# An antibody Fv against a phage KTSC domain-containing protein

A tryptophan on a β-strand marks this site on a KTSC domain-containing protein from unclassified Caudoviricetes. Around it lie a phenylalanine on another strand, a loop with two acidic residues, and the protein's N-terminal segment.

Target sequence, possibly one domain of the protein: MALPGEMLKVTFPAKIYIASTMYEFSVELDYTFWEDGSYTTFQVRMLVPGWPESVFPLQFKESLLKDQNFKSQMTKHIQKVRHYELNGG

Starting Fv: VH: EVQLQQSGPELVKPGASVKMSCKASGYTFTDYFMHWVKQKPGQGLEWIGFILPKNNEAKYNEKFKGKATLTSDKSSSTAYMELSSLTSKDSAVYYCARSTLTSQTLDYWGQGTTLTVSS VL: DVLMTQTPLSLPVSLGDQASISCRSSQSLLYRKGYNLLEWYLQKPGQSPKLLIYKASNRFSGVPDRFSGSGSGTDFTLKISRVEAEDLGVYYCFQTNYSQLTFGGGTKLEIK

The predicted pose of the binder on its target:
Amino acid sequence: MALPGEMLKVTFPAKIYIASTMYEFSVELDYTFWEDGSYTTFQVRMLVPGWPESVFPLQFKESLLKDQNFKSQMTKHIQKVRHYELNGG
Amino acid sequence: EVQLQQSGPELVKPGASVKMSCKASGYTFTDYFMHWVKQKPGQGLEWIGFILPKNNEAKYNEKFKGKATLTSDKSSSTAYMELSSLTSKDSAVYYCARSTLTSQTLDYWGQGTTLTVSS
Amino acid sequence: DVLMTQTPLSLPVSLGDQASISCRSSQSLLYRKGYNLLEWYLQKPGQSPKLLIYKASNRFSGVPDRFSGSGSGTDFTLKISRVEAEDLGVYYCFQTNYSQLTFGGGTKLEIK
């Protein structure tokens, strides 16, 4: 069982808009969680088959982590993983 | 042997900024968080924040947002803290301390950097 | 933020005495009925703090067994079974259960 402050990863399909077109990319998120239900994010990586992660500029990834729609998706998937782990699996 | 070597004492004027360093040795720098802790003369300890050197992401105590900026340089195994808009309230000893990626337990500490803000 | 209250503020002792230091938190530090995320540090005069105890009761490497930590939830105790001169200084508790990490105010162990 992971502890508060532990560095964790979650991978999920994220819906991301670029120039008004919705794309679904797999993303991998580095995060920690805390007893109060909050989490701290450290990094997002874009997992697009056939494309190196380096094609995604740091500024894009930074703005994605601040985007409310993406934040909602992160919260949903982090809470799902935490719920699964806390209830034995 | 794990060592955290901090930069020397600083004497600065109010309104200036200062950047202090914490050089790590004896372990893999990117496998640990680095924390910063403030101690005013004759007072207790106050957590400032931590940084993950692997990707240079930091989390701050809300009281220090806008005051402290944490960065790191993987190539030199060195963590940095910059303090801005200095006042006499910032006069303190500042420590770096590391934690593993599995907990925020501060297992090794630097020797401290004394900052004096004086007009 | 989690308030960490230590008592006493100052604990005068004679060498060889048993000492007991309390730390109380405003929120439970017991994570999921498993671990209490509470630590003890000692800052000797003129030195940086050093880790003594993690997860409430586990001694860090090299810490003498005269130091013991106990407690759960919101109430924690550090005991020193036989105080030596090298044990003098200020003891701090620290919590890592919540994202705004917080120290207790400190307890100074000093000679009578």
């Amino acid at each position: 069982m992971a502890l508060p402050g532990e560095m964790l990863k979650v991978t999920f399909p994220a819906k991301i808009y670029i120039a008004s077109t919705m794309y679904e990319f797999s993303v991998e998120l580095d995060y920690t969680f805390w007893e109060d239900g909050s989490y701290t994010t450290f990094q997002v990586r874009m997992l697009v088959p056939g494309w190196p992660e380096s094609v995604f500029p740091l500024q894009f990834k930074e703005s994605l982590l601040k985007d409310q729609n993406f934040k909602s998706q992160m919260t949903k998937h982090i809470q799902k993983v935490r719920h699964y782990e806390l209830n034995g699996g | 042997e794990v060592q955290l070597q901090q930069s020397g004492p600083e004497l600065v004027k109010p309104g200036a900024s200062v950047k202090m360093s914490c050089k790590a040795s004896g372990y893999t720098f990117t496998d640990y968080f680095m924390h910063w802790v403030k101690q005013k003369p004759g007072q207790g300890l106050e957590w400032i924040g931590f940084i993950l050197p692997k990707n240079n992401e930091a989390k701050y105590n809300e009281k220090f947002k806008g005051k402290a900026t944490l960065t790191s340089d993987k190539s030199s195994s060195t963590a940095y803290m910059e303090l801005s808009s200095l006042t006499s309230k910032d006069s303190a000893v500042y420590y770096c301390a590391r934690s593993t990626l599995t907990s925020q337990t501060l297992d090794y500490w630097g020797q401290g950097t004394t900052l004096t803000v004086s007009s | 933020d989690v308030l960490m209250t230590q008592t006493p503020l100052s604990l005068p002792v004679s060498l060889g005495d048993q000492a007991s230091i309390s730390c109380r938190s405003s929120q439970s530090l017991l994570y999921r009925k498993g671990y209490n995320l509470l630590e003890w540090y000692l800052q000797k005069p003129g030195q940086s703090p050093k880790l003594l105890i993690y997860k409430a009761s586990n001694r860090f490497s090299g810490v003498p067994d005269r130091f013991s930590g106990s407690g759960s939830g919101t109430d924690f105790t550090l005991k020193i079974s036989r105080v030596e001169a090298e044990d003098l200084g200020v003891y701090y508790c620290f919590q890592t259960n919540y994202s705004q990490l917080t120290f207790g105010g400190g307890t100074k162990l000093e000679i009578k």

Residues are numbered sequentially along each chain, without an antibody numbering scheme. All structures and binding effects here were computed from models of the complex, and none was measured.

At the start, the heavy chain covered target Phe42 and Met7, the light chain met the N-terminus, Glu35 and Asp36, and both touched Trp34. Each round was built on and compared with the baseline, the best design up to that point.

## Round 1: heavy-chain 33 and 102

Swapping heavy-chain phenylalanine 33 to tryptophan and threonine 102 to asparagine weakened the modelled interaction. Phe33, in CDR-H1, had rested against target Phe42, while Thr102, in CDR-H3, only grazed target Glu6. The variant could not be placed reliably, so crowding by the larger ring is only a possibility.

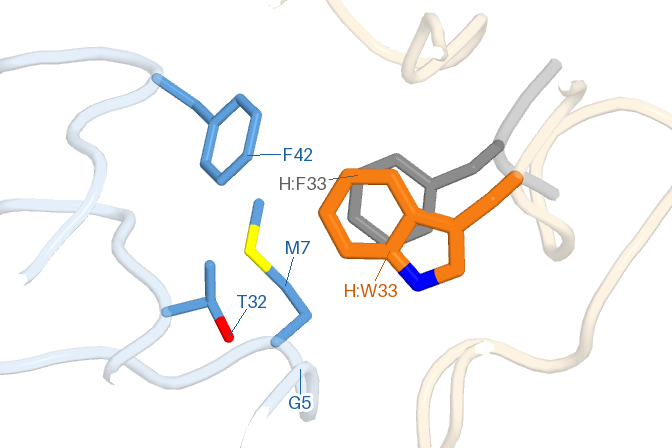
Heavy-chain phenylalanine 33 to tryptophan near target Met7 and Phe42, with the old side chain gray, the new one orange and target residues blue. In every panel, a dashed line is a polar contact in that particular model; the discussion ignores those that don't recur across predictions.

## Round 2: heavy-chain 50 and 52

Heavy-chain phenylalanine 50 to tyrosine with leucine 52 to aspartate was predicted to be tolerated. Both CDR-H2 positions kept their partners: target Trp34 and Phe42 for position 50, Met7 and Phe42 for position 52. This patch apparently had room for polar groups, but neither new side chain made a hydrogen bond to the target. The baseline was unchanged.

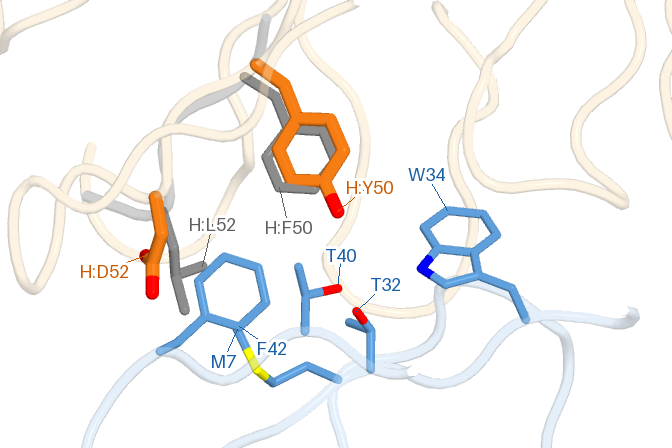
Heavy-chain phenylalanine 50 to tyrosine and leucine 52 to aspartate, with target Met7, Trp34 and Phe42.

## Round 3: heavy-chain 33 and light-chain 98

With heavy-chain phenylalanine 33 to leucine and light-chain tyrosine 98 to tryptophan, predicted affinity fell. The swaps replaced the ring against target Phe42 and enlarged the CDR-L3 ring lying along target Glu35 and Asp36. No dependable model emerged to show which mattered.

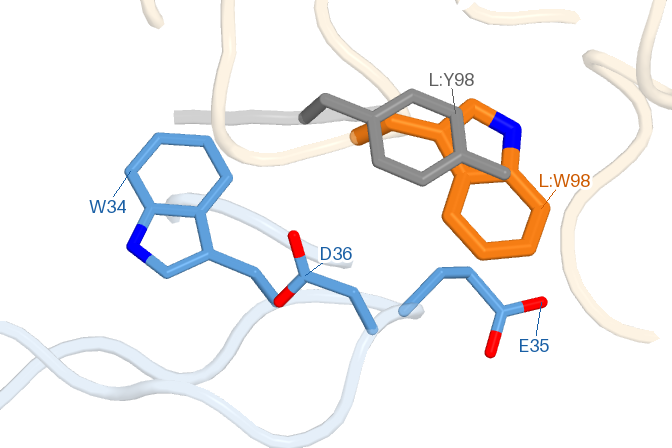
Light-chain tyrosine 98 to tryptophan beside target Trp34, Glu35 and Asp36.

## Round 4: heavy-chain 101 and light-chain 98

Heavy-chain leucine 101 to isoleucine plus light-chain tyrosine 98 to glycine scored far below the baseline. Leu101 had packed against target Met7 and shared a backbone hydrogen bond with it. Isoleucine branches closer to the backbone and might disturb that pairing, while glycine leaves no side chain to cover the target's acidic loop. The binding geometry was too uncertain to test either idea.

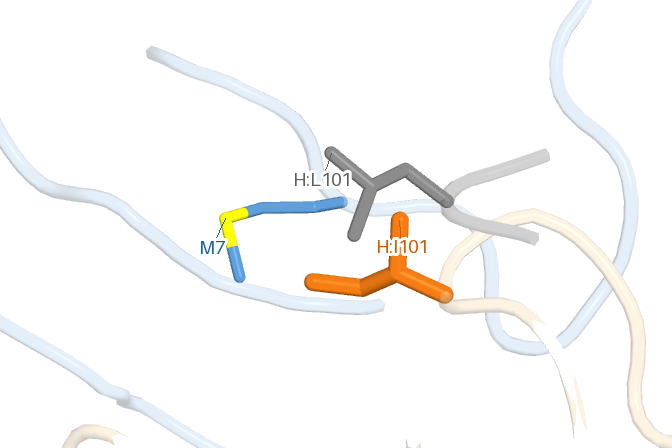
Heavy-chain leucine 101 to isoleucine next to target Met7.

## Round 5: heavy-chain 33 and light-chain 31

The pairing of heavy-chain phenylalanine 33 to methionine and light-chain tyrosine 31 to phenylalanine was predicted to be damaging. Tyr31, in CDR-L1, had lain across target Met1, Leu3, Pro4, Phe33 and Glu35. It lost only its hydroxyl, while heavy-chain position 33 traded a rigid ring for a flexible chain. The complex was poorly defined, leaving the cause open.

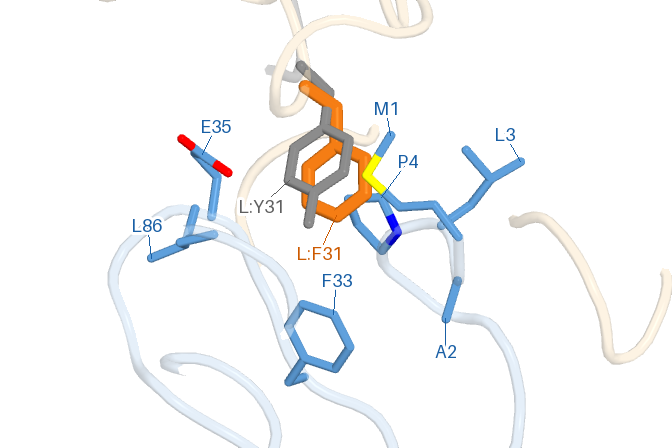
Light-chain tyrosine 31 to phenylalanine among target Met1, Leu3, Pro4, Phe33 and Glu35.

## Round 6: light-chain 101

Light-chain leucine 101 to phenylalanine left predicted affinity about level. Either side chain packed against target Trp34 from CDR-L3, and heavy-chain Lys59 now touched that tryptophan too. Hydrophobic cover seemed sufficient here, with no extra reward for an aromatic ring. Leucine stayed.

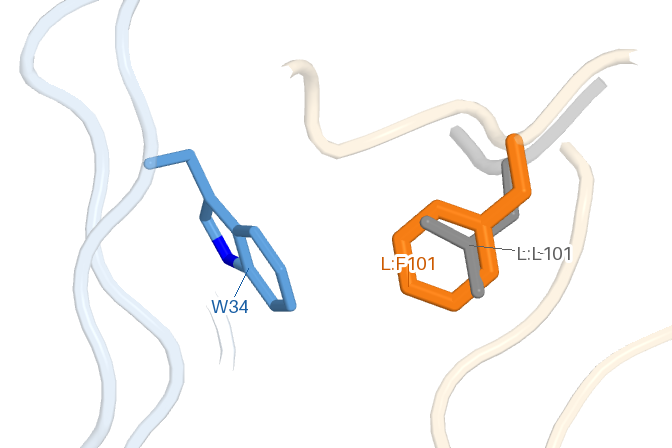
Light-chain leucine 101 to phenylalanine against target Trp34.

## Round 7: heavy-chain 33 and light-chain 96

The modelled interaction got weaker after heavy-chain phenylalanine 33 to tyrosine and light-chain threonine 96 to arginine. Thr96 had just brushed target Pro4 and Trp34, largely nonpolar neighbours that may suit a long, charged side chain poorly. With no trustworthy placement, its effect could not be separated from that of the new hydroxyl near target Phe42.

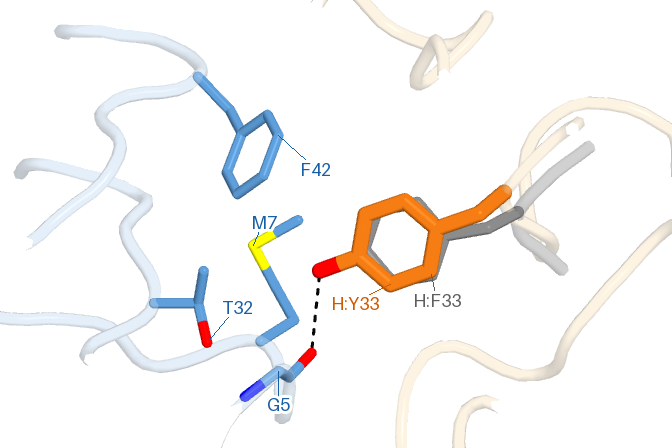
Heavy-chain phenylalanine 33 to tyrosine, with target Gly5, Met7, Thr32 and Phe42.

## Round 8: heavy-chain 104 and light-chain 98

Combining heavy-chain glutamine 104 to valine with light-chain tyrosine 98 to arginine lowered predicted affinity. Gln104, in CDR-H3, had touched target Trp34 and hydrogen-bonded to the backbone of target Gly5, a bond valine's side chain cannot make. Arginine might have paired with target Glu35 or Asp36, but the model was too unsettled to show such a contact.

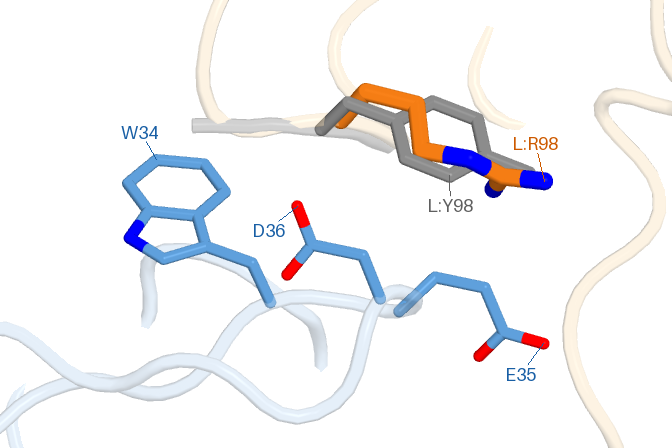
Light-chain tyrosine 98 to arginine near target Glu35 and Asp36.

## Round 9: light-chain 35 and 97

Light-chain tyrosine 35 to arginine together with asparagine 97 to leucine made the modelled interaction much stronger. In CDR-L1, Arg35 kept the tyrosine's packing on target Leu3 and added a hydrogen bond to the backbone of target Met1. In CDR-L3, Leu97 preserved the packing and backbone hydrogen bond with target Glu35 and also reached target Pro4.

A long hydrogen-bond donor and a nonpolar partner for proline plausibly held the target's N-terminal segment more firmly, though neither swap was tested alone. Elsewhere, light-chain Ser99 gained a backbone hydrogen bond to target Asp36, while heavy-chain Lys54 came near the like-charged target Lys9. Both swaps entered the baseline.

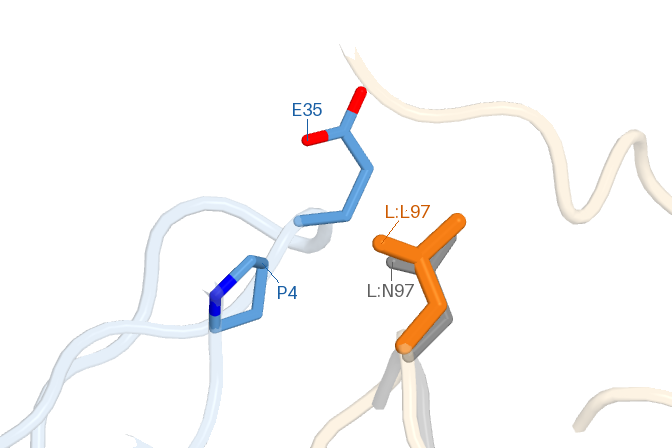
Light-chain asparagine 97 to leucine with target Pro4 and Glu35.

## Round 10: light-chain 37 and 98

Predicted affinity fell sharply with light-chain leucine 37 to tryptophan and tyrosine 98 to leucine. Leu37 had fitted against target Leu3 and Pro4, where tryptophan may be too bulky, and position 98 lost its ring beside the target's acidic loop. Both explanations are tentative because the variant found no clear binding arrangement.

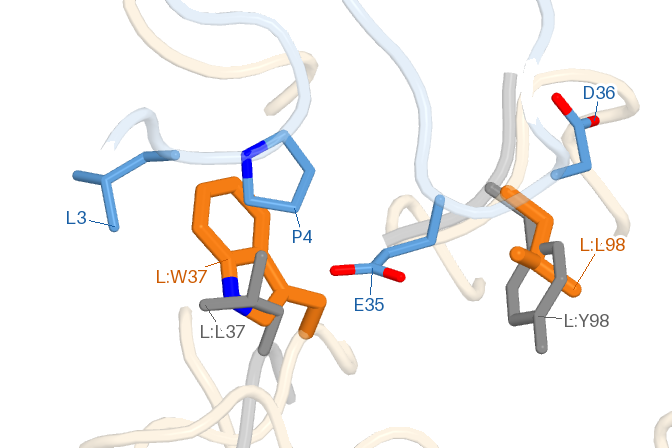
Light-chain leucine 37 to tryptophan and tyrosine 98 to leucine, with target Leu3, Pro4, Glu35 and Asp36.

## Round 11: heavy-chain 55

On its own, heavy-chain asparagine 55 to tyrosine was predicted to be advantageous. In the baseline, this CDR-H2 asparagine hydrogen-bonded to the backbone of target Phe42 and packed on Phe42 and Gln43. Tyrosine gave up that bond but kept the packing, extended it to target Asp30, and hydrogen-bonded to target Asp30 and Arg45.

Its longer reach probably explains the gain, since a hydroxyl on a ring can both donate to an acid and accept from an arginine. Heavy-chain Lys54 also no longer sat close to target Lys9. Tyr55 was carried forward.

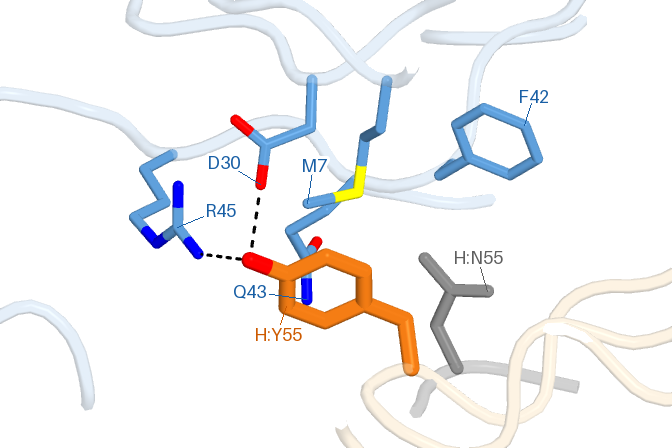
Heavy-chain asparagine 55 to tyrosine with target Asp30, Phe42, Gln43 and Arg45.

## Round 12: light-chain 32 and 98

A variant carrying light-chain arginine 32 to methionine and tyrosine 98 to histidine scored far below the baseline. Met32 retained the arginine's contacts with target Met1 and Leu86, but His98 touched only target Glu35 and lost Asp36. Light-chain Ser99 lost its backbone hydrogen bond to Asp36 as well. A looser hold on the acidic loop is a likely contributor, although removing a positive charge may also have mattered.

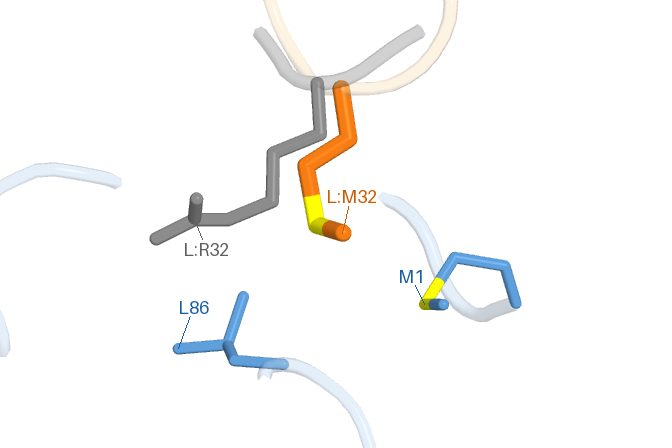
Light-chain arginine 32 to methionine beside target Met1 and Leu86.

## Round 13: heavy-chain 33 and 54

Heavy-chain phenylalanine 33 to isoleucine with lysine 54 to valine greatly weakened the modelled interaction. Neither new residue kept a stable contact with the target. Lys54 had only skimmed target Met7, so the lost packing between position 33 and target Phe42 is the likelier cause, though it was not isolated.

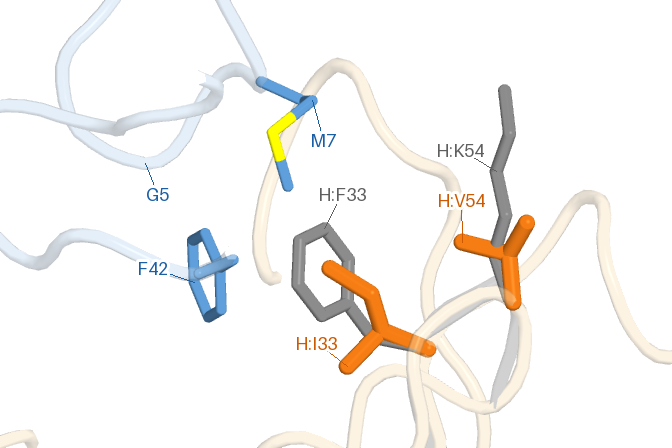
Heavy-chain phenylalanine 33 to isoleucine and lysine 54 to valine, with target Gly5, Met7 and Phe42.

## Round 14: heavy-chain 104

The single swap of heavy-chain glutamine 104 to aspartate was predicted to be severely damaging. Aspartate still touched target Trp34 but lost both the packing and the hydrogen bond at target Gly5. A new salt bridge from light-chain Arg32 to target Glu35 did not compensate. The position appears to need glutamine's reach and hydrogen-bond donor, which both aspartate and the valine of round 8 lack.

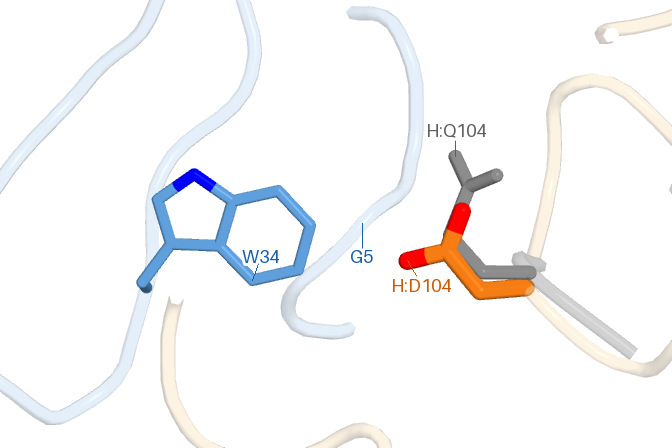
Heavy-chain glutamine 104 to aspartate near target Gly5 and Trp34.

## Round 15: heavy-chain 101 and 102

After heavy-chain leucine 101 to asparagine and threonine 102 to isoleucine, predicted affinity fell. Asn101 maintained the backbone hydrogen bond with target Met7 but no longer packed against it. Thr102 had packed on target Glu6 since round 11, whereas isoleucine made only glancing contacts. The backbone pairing apparently needed support from side-chain packing at one or both positions.

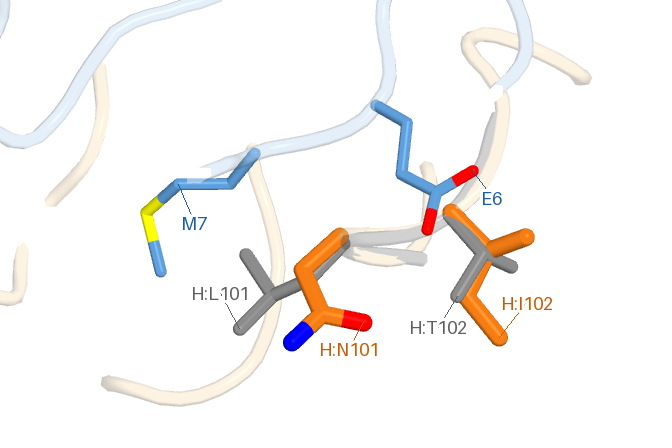
Heavy-chain leucine 101 to asparagine and threonine 102 to isoleucine, with target Glu6 and Met7.

## Round 16: heavy-chain 103

Heavy-chain serine 103 to isoleucine scored about even with the baseline. Serine had no consistent target contact, and isoleucine reached target Leu3. However, neighbouring heavy-chain Gln104 lost its packing on target Trp34, so one contact may have offset the other. The swap was not kept.

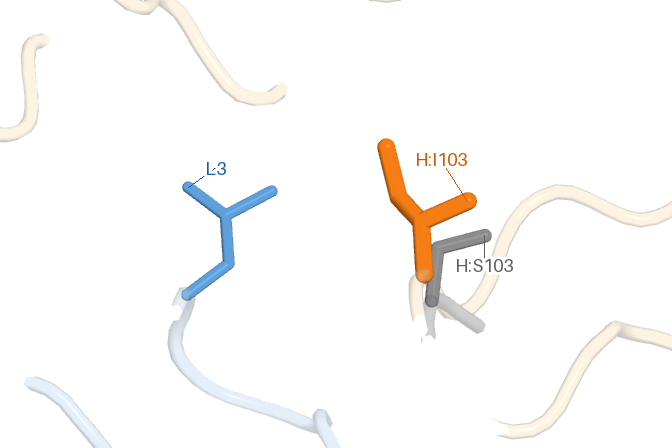
Heavy-chain serine 103 to isoleucine beside target Leu3.

## Round 17: light-chain 33

Light-chain lysine 33 to tryptophan was predicted to be tolerated, with no clear gain. A faint CDR-L1 contact with target Met1 became full packing, while light-chain Ser99 lost a hydrogen bond to target Ser38. Extra cover on a terminal, possibly mobile residue may be worth little. Lysine was retained.

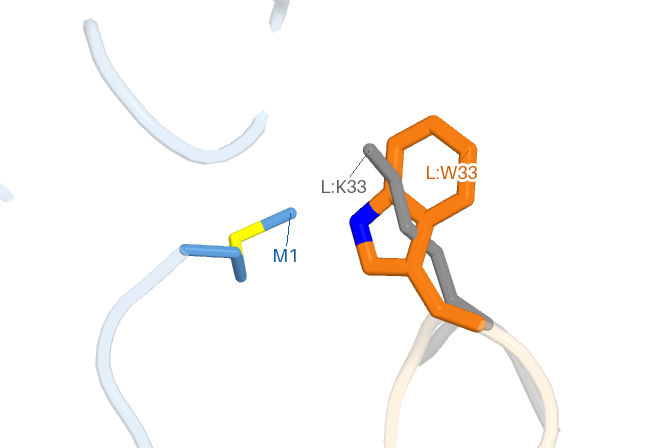
Light-chain lysine 33 to tryptophan next to target Met1.

## The resulting design

The best design was the baseline set in round 11, carrying light-chain tyrosine 35 to arginine, light-chain asparagine 97 to leucine and heavy-chain asparagine 55 to tyrosine. Its interface was modelled confidently, and its predicted affinity was far above that of the start.

Final Fv: VH: EVQLQQSGPELVKPGASVKMSCKASGYTFTDYFMHWVKQKPGQGLEWIGFILPKYNEAKYNEKFKGKATLTSDKSSSTAYMELSSLTSKDSAVYYCARSTLTSQTLDYWGQGTTLTVSS VL: DVLMTQTPLSLPVSLGDQASISCRSSQSLLYRKGRNLLEWYLQKPGQSPKLLIYKASNRFSGVPDRFSGSGSGTDFTLKISRVEAEDLGVYYCFQTLYSQLTFGGGTKLEIK

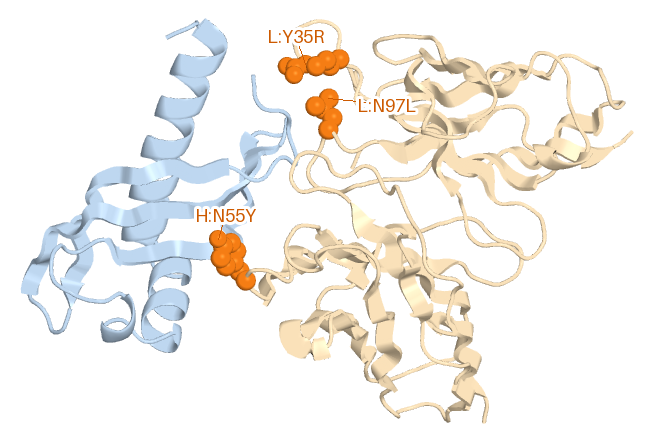
The whole final complex, with the target pale blue, the binder pale orange and the side chains that differ from the start as orange spheres.

## What this target wants

On the target's strands, the predictions favored hydrophobic cover with polar contacts at the edge. Heavy-chain Phe33 and Phe50 covered target Phe42, while heavy-chain Tyr55 reached beyond it to Asp30 and Arg45. Target Trp34 accepted either leucine or phenylalanine at light-chain 101.

Along the target's N-terminal segment, the models favored backbone hydrogen bonds supported by packing. Light-chain Arg35 and heavy-chain Gln104 supplied long polar side chains for target Met1 and Gly5, and heavy-chain Leu101 paired with Met7. Light-chain Tyr31, Leu37 and Leu97 covered target Pro4. At the acidic loop, the favored arrangement was a tyrosine at light-chain 98, flanked by backbone hydrogen bonds from positions 97 and 99.

The predictions argued most directly against a short, acidic residue at heavy-chain 104. Every variant replacing heavy-chain Phe33, heavy-chain Leu101 or light-chain Tyr98 also scored lower, though each carried a second swap. Extra hydrophobic bulk at heavy-chain 103 or light-chain 33 added contact without a predicted benefit.